Designing a minibinder against a GIY-YIG nuclease

The target is a GIY-YIG nuclease family protein from Eggerthellaceae.

Target sequence: MLPPDEPPAFFVYVLACADGTLYTGYTNDVEQRVRTHNAGKGAKYTRGRTPVEVVAQARFATKHEAMSAEFRFKRLSRAAKDDLLARARTAGFAEALAALQTGPRDAEPADAGADPGEGASR

Starting binder, 65 residues: PGIDVEKFLAAFMEFYYLNPKKGERLFKFAEENGISTNQGFQMIEEMSEEQLELFYEEYLKVKAQ

The two are predicted to dock like this:
């Protein structure tokens, strides 16, 4: 049973946009955030690319952990993001992200211009 | 020339990763100025031009400390 005051929830989530690009974000409430994106009131990037669909999400114990994982995921090339998301289908997204934080920097792209934070994705 | 949102977003994310206490002060500053922080870093993409200028100036002050 959920108590009247739920504990804080820290999520990293990944959306597939209508044009096939990915968008990575952080939120305390994934359902609410997706509704905001699909109402055209979310990030500028997604407003022209609705409807969006959640393809992965992970809950973290702290805000810092979630935001650190978001940062490291956003730096990945599209190919590395796809690989991690494929692993997440069997191992869970939180576990796939945790492996990223402890591994070598083998997924760093030559150019960060495709970062989802701007909304650009190749 | 206005603030480059994509560059600032990337810089702020890295800043927060390296300086979480200062980063949290900046999130508190955003809330104090009526900016929702429930979406974390993406609040920067949703700020008005005036909000962004205010937040960016505070970021520079905190970064310099």
């Amino acid at each position: 049973m959920l108590p009247p005051d739920e504990p804080p929830a820290f999520f990293v989530y990944v959306l597939a946009c209508a044009d096939g690009t990915l968008y990575t974000g952080y939120t305390n409430d994934v359902e609410q955030r997706v509704r905001t994106h699909n109402a055209g009131k979310g990030a500028k990037y997604t407003r022209g690319r609705t409807p969006v669909e959640v393809v992965a999400q992970a809950r973290f114990a702290t805000k810092h952990e979630a935001m650190s994982a978001e940062f490291r995921f956003k730096r990945l090339s599209r190919a590395a993001k796809d690989d991690l998301l494929a692993r997440a289908r069997t191992a869970g997204f939180a576990e796939a992200l945790a492996a990223l934080q402890t591994g070598p920097r083998d997924a760093e792209p030559a150019d960060a211009g495709a970062d989802p934070g701007e909304g650009a994705s190749r | 020339p206005g603030i480059d949102v994509e560059k600032f977003l990337a810089a702020f994310m890295e800043f927060y990763y390296l300086n979480p206490k200062k980063g949290e002060r900046l999130f508190k500053f955003a809330e104090e100025n009526g900016i929702s922080t429930n979406q974390g870093f993406q609040m920067i993409e949703e700020m008005s031009e005036e909000q962004l200028e205010l937040f960016y100036e505070e970021y520079l002050k905190v970064k310099a400390q």

The structures and outcomes here are all computed, with each change judged from a prediction of the interface and nothing measured in the lab.

Round 1. The binder changes Gly40Trp/Glu46Trp are disfavored by the calculation. Loop residue Gly40 only grazes target Tyr26 and Met67, while Glu46, in helix 3, forms a salt bridge with target Arg33 and a hydrogen bond to the backbone of Ala43. The variant cannot be placed reliably, perhaps because of added bulk, lost charge or both.

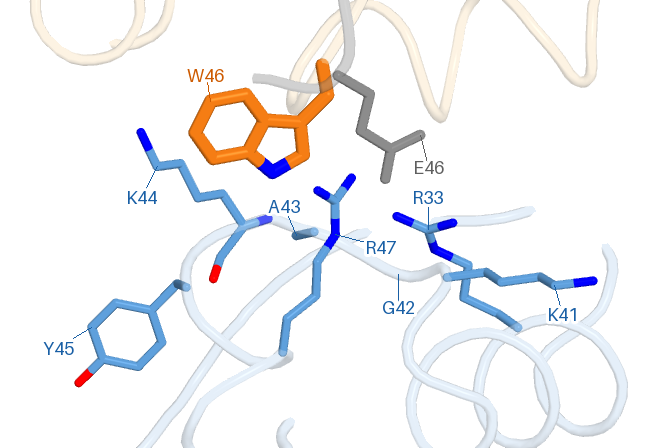
Glu46Trp near target Arg33, Gly42 and Ala43, with the old side chain gray, the new one orange and target residues blue. The close-ups each come from a single predicted structure, whose polar contacts are dashed; only those that persist from model to model count as bonds in the text.

Round 2. Gln39Tyr/Gly40Leu comes out far behind the baseline, still the starting design, in the prediction. Gln39 originally rests against target Arg33, but no convincing arrangement emerges for the variant. Glycine allows tight turns and close approaches, so the loop may have trouble accommodating leucine, although the tyrosine could also contribute.

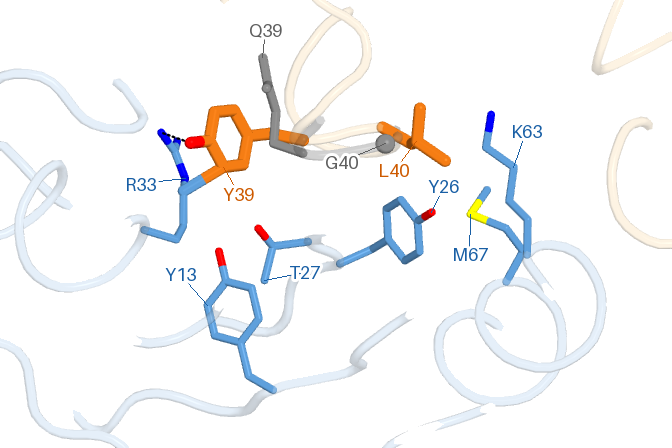
Gln39Tyr/Gly40Leu with target Tyr26, Arg33 and Met67.

Round 3. With Tyr16Leu/Glu24Asp, the modelled interaction gets weaker. Tyr16, in helix 1, lies against target Met67, and Glu24, in helix 2, pairs with target Lys63. Leucine removes the ring and aspartate shortens the acid's reach, but the variant's placement is too uncertain to show which matters.

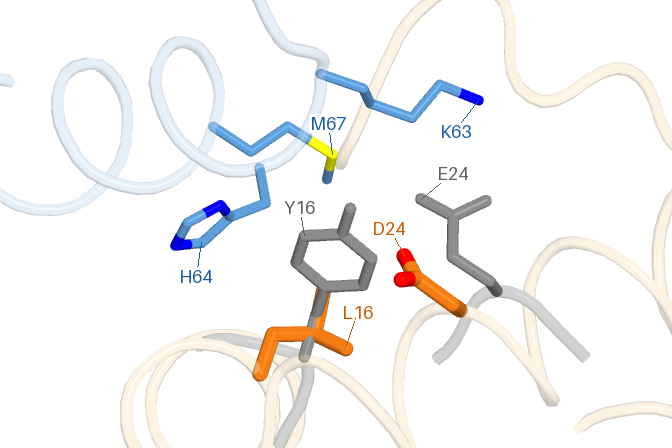
Tyr16Leu/Glu24Asp beside target Lys63, His64 and Met67.

Round 4. The calculation strongly disfavors Pro20Thr/Gly40Phe. Pro20, in helix 2, sits against target His64 in the baseline, and the variant finds no dependable fit. Crowding at position 40 is again plausible, but so is a cost from losing proline's rigid ring.

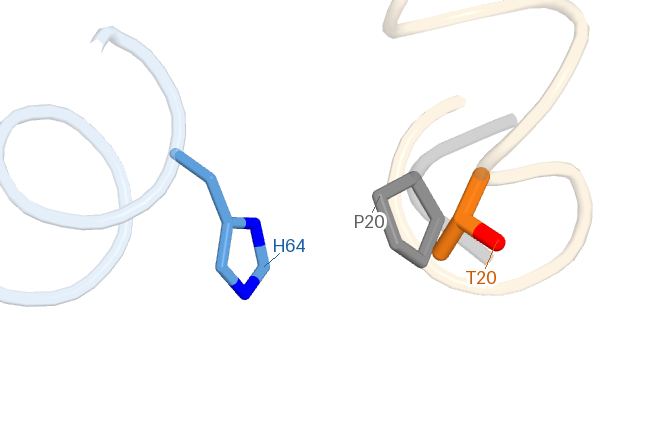
Pro20Thr near target His64, with the variant laid onto the baseline's pose.

Round 5. Tyr17His comes out behind in the prediction. From helix 1, Tyr17 leans on target Ser68 and Phe71, and with histidine the binder's position becomes uncertain. The smaller, more polar ring is probably a poorer partner for the target's phenylalanine.

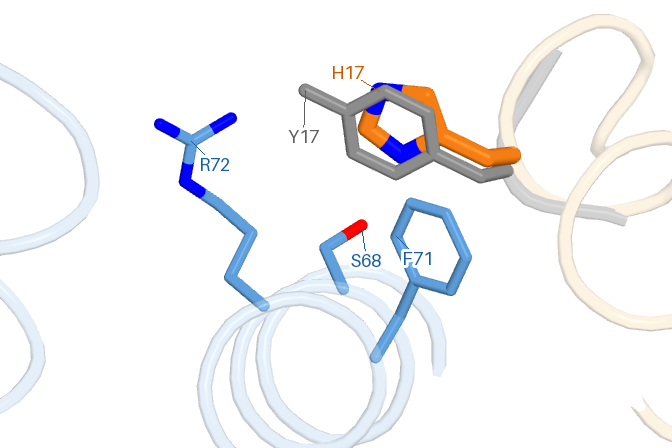
Tyr17His overlaid on the baseline's pose, with target Ser68, Phe71 and Arg72.

Round 6. Gln39Ile leaves the modelled interaction about the same, and the baseline stays. Isoleucine rests against target Arg33 just as glutamine does, though the backbone hydrogen bond between binder Asn38 and target Asn28 disappears. This loop position seems able to do its job without an amide.

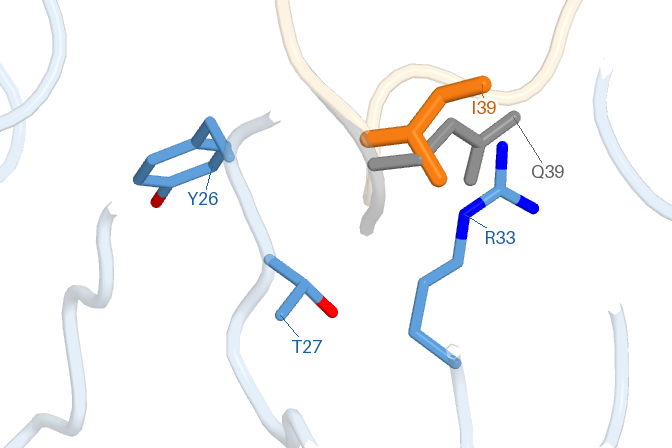
Gln39Ile with target Tyr26, Thr27 and Arg33.

Round 7. Glu46Arg is disfavored by the calculation. It replaces the acid that pairs with target Arg33 with a positive side chain, and no trustworthy complex results. A lost salt bridge, possibly compounded by repulsion, is the likely cause, which would also fit the result with tryptophan here.

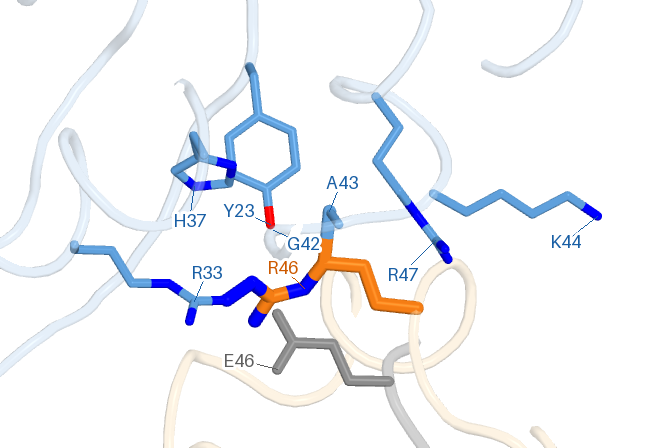
Glu46Arg among target Arg33, His37, Lys44 and Arg47.

Round 8. Phe41Ile makes the modelled interaction much weaker. Phe41, in helix 3, lies against Met67 and Glu70 on a target helix, whereas the variant has no well-defined placement. A shorter, branched side chain presumably cannot cover the surface that the flat ring does.

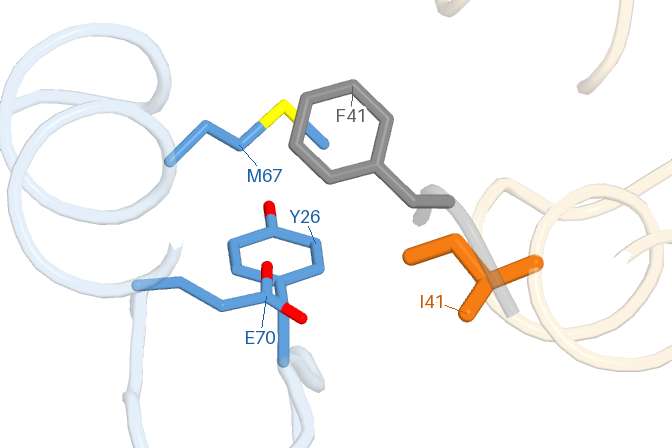
Phe41Ile superimposed on the baseline's pose, with target Tyr26, Met67 and Glu70.

Round 9. Leu9Val/Glu45Met falls far behind in the prediction. Leu9, in helix 1, has no lasting target contact, while Glu45, in helix 3, hydrogen-bonds to target Tyr23. The variant does not dock convincingly. Methionine is a poor substitute in that bond, and valine might unsettle the binder's own helix.

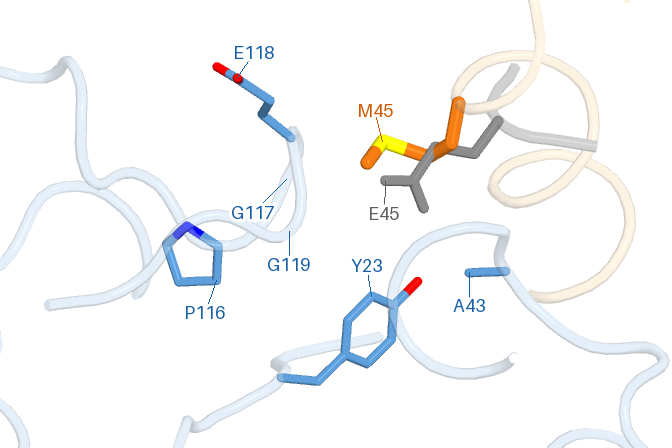
Glu45Met laid onto the baseline's pose, near target Tyr23 and Ala43.

Round 10. Phe41Tyr/Gln42Asp is favored by the calculation and becomes the baseline. Tyr41 keeps the ring against target Met67 and Glu70, although binder Met13 loses touch with Glu70. Where Gln42 simply rests on target Tyr23, Asp42 hydrogen-bonds to it and forms a salt bridge with target Arg33. Another acid beside that arginine is an appealing explanation, but the changes arrive together and neither can take the credit alone.

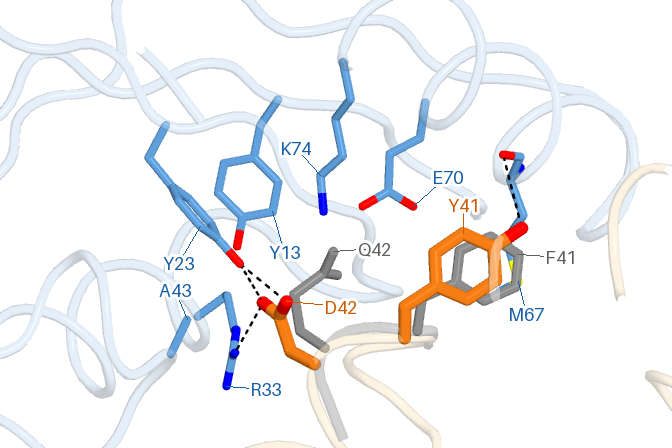
Phe41Tyr/Gln42Asp with target Tyr23, Arg33, Met67 and Glu70.

Round 11. Met13Tyr/Phe27Trp comes out behind the new baseline in the prediction. In helix 1, Tyr13 retains methionine's contacts with target Phe71 and Lys74 and adds hydrogen bonds to Glu70 and Lys74. In helix 2, Trp27 meets target Met67 as phenylalanine does. These contacts do not explain the loss, a reminder that extra hydrogen bonds are no guarantee of improvement.

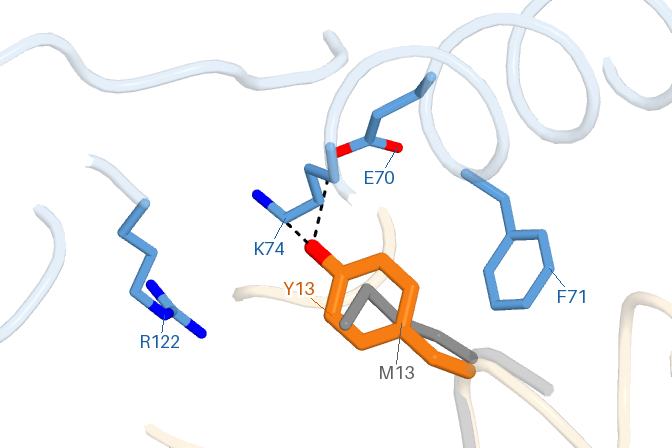
Met13Tyr beside target Glu70, Phe71 and Lys74.

Round 12. With Glu45Trp, the modelled interaction gets weaker. In the current baseline, Glu45 hydrogen-bonds to the backbone of target Lys44, engages target Arg47 through its own backbone and forms a salt bridge with target Arg122. Tryptophan merely lies against target Ala43 and Lys44, apparently a poor trade in such positively charged surroundings.

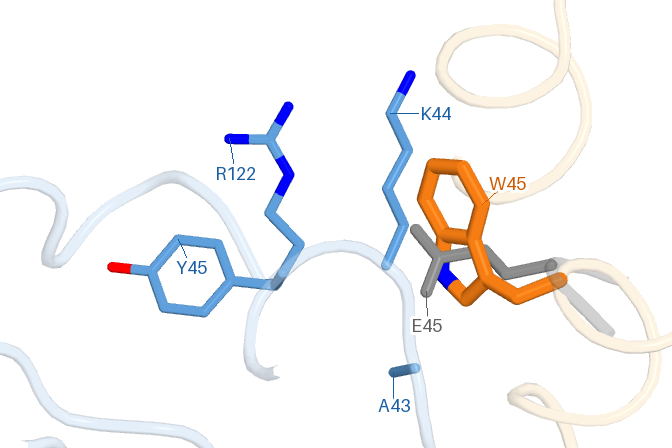
Glu45Trp with target Ala43, Lys44 and Arg122.

Round 13. The calculation disfavors Phe27Tyr/Asn38Asp. Tyr27 stays on target Met67 and also reaches Lys63. In the binder's loop, Asp38 gives up the backbone hydrogen bond to target Asn28 and only brushes that stretch. The looser loop contact may be responsible, though a cost from the tyrosine cannot be excluded.

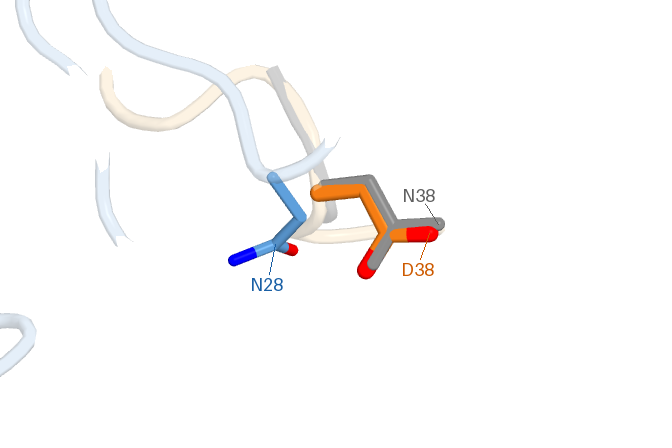
Asn38Asp next to target Asn28.

Round 14. Gly2Asn/Glu24Asn comes out ahead in the prediction, and both changes carry forward. Loop position 2 has no persistent target contact before or after, and Asn24 gives up the salt bridge to target Lys63. Elsewhere, the backbone of binder Thr37 now hydrogen-bonds to that lysine and binder Tyr16 gains hydrogen bonding to target His64, while binder Tyr17 loses its bond to target Arg72. The benefit may therefore be indirect, arising as the interface resettles.

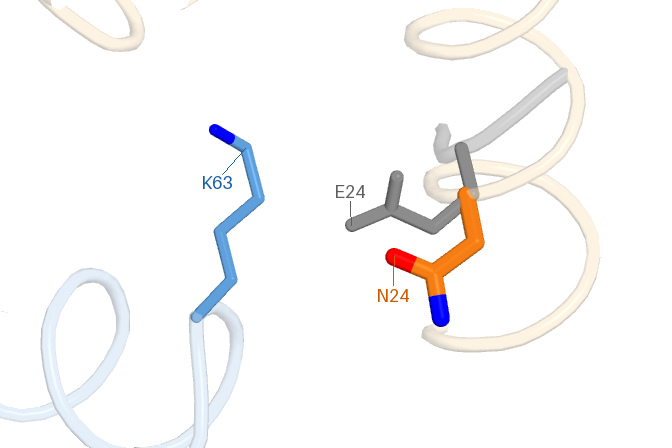
Glu24Asn with target Lys63.

Round 15. Pro20Asn/Asp42Tyr is strongly disfavored by the calculation. It removes both the proline against target His64 and the acid that links target Tyr23 and Arg33, leaving the binder's position unresolved. A bulky, neutral tyrosine cannot reproduce the salt bridge, though either change could drive the decline.

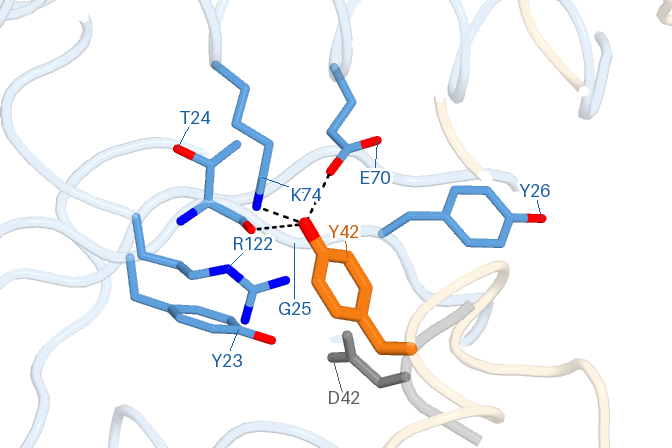
Asp42Tyr with target Tyr23, Tyr26, Glu70 and Lys74.

Round 16. With Pro20Gln/Thr37Tyr, the modelled interaction gets much weaker. The proline beside target His64 is replaced again, along with the loop residue whose backbone bonds to target Lys63, and no reliable fit emerges. Every replacement of Pro20 so far accompanies a large loss, which suggests it matters, but each comes with another change.

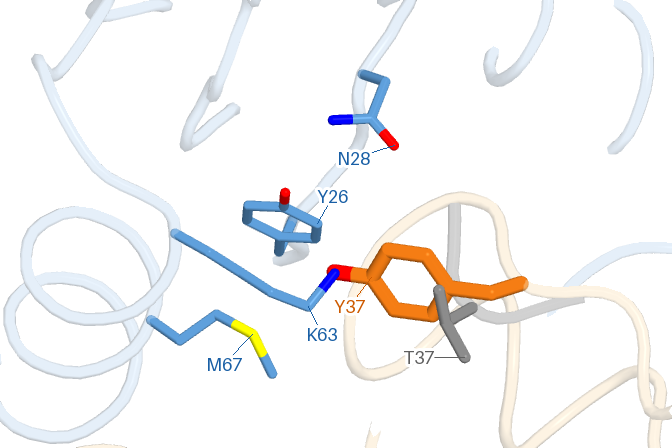
Thr37Tyr overlaid on the baseline's pose, with target Tyr26, Asn28, Lys63 and Met67.

Round 17. Tyr16Met is favored by the calculation and is kept. Tyr16 touches target His64 and Met67 and hydrogen-bonds to His64, yet methionine makes no consistent target contact, and binder Glu14 also leaves target Phe71. In exchange, binder Thr37 adds a hydrogen bond to target Lys63, binder Tyr41 reaches target Phe71, and binder Glu45 settles against target Lys44. A slimmer, more flexible side chain may let the rest of the binder sit better.

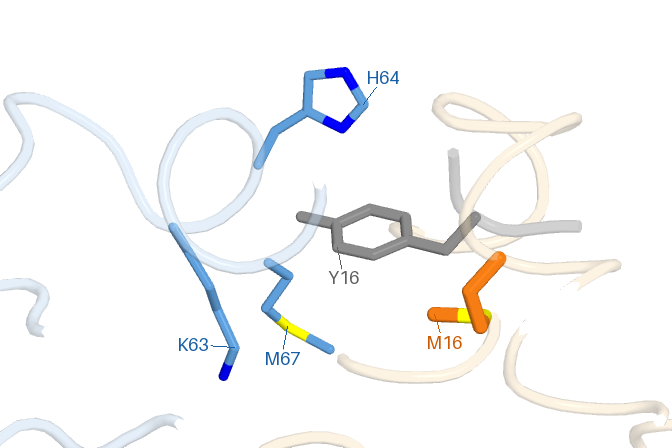
Tyr16Met near target Lys63, His64 and Met67.

The best design overall carries Gly2Asn/Tyr16Met/Glu24Asn/Phe41Tyr/Gln42Asp. It comes out far ahead of the start in the prediction, and its interface is modelled with confidence.

Final sequence: PNIDVEKFLAAFMEFMYLNPKKGNRLFKFAEENGISTNQGYDMIEEMSEEQLELFYEEYLKVKAQ

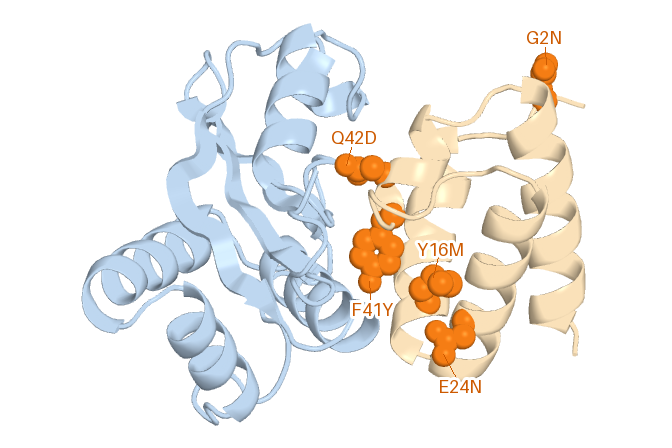
The final complex, with the target pale blue, the binder pale orange and side chains that differ from the start as orange spheres.

The predictions favor a binder that covers the target helix from Lys63 to Lys74 with aromatic and nonpolar side chains. Binder Tyr41 lies on target Met67, Glu70 and Phe71, and binder Tyr17 on target Ser68, Phe71 and Arg72. Single changes support a large aromatic ring at both positions. Binder Met13, Pro20 and Phe27 complete this surface, though they are tested only in paired changes.

The predictions also favor acids along binder helix 3, with Asp42 and Glu46 facing target Arg33 and Glu45 beside target Lys44 and Arg47. From helix 1, binder Glu6 pairs with target Lys44 as well. In the binder's loop, Thr37 bonds to target Lys63, Asn38 meets target Asn28, and position 39 accepts glutamine or isoleucine. Not every contact needs keeping, since the favored Met16 and Asn24 have no stable hold on the target.

What the calculation disfavors is shrinking the binder's rings at 17 and 41 or replacing its helix 3 acids with bulky or positive residues. On the less certain evidence of paired changes, it also favors keeping Pro20 and Gly40 and avoiding extra bulk at 13, 27 and 37.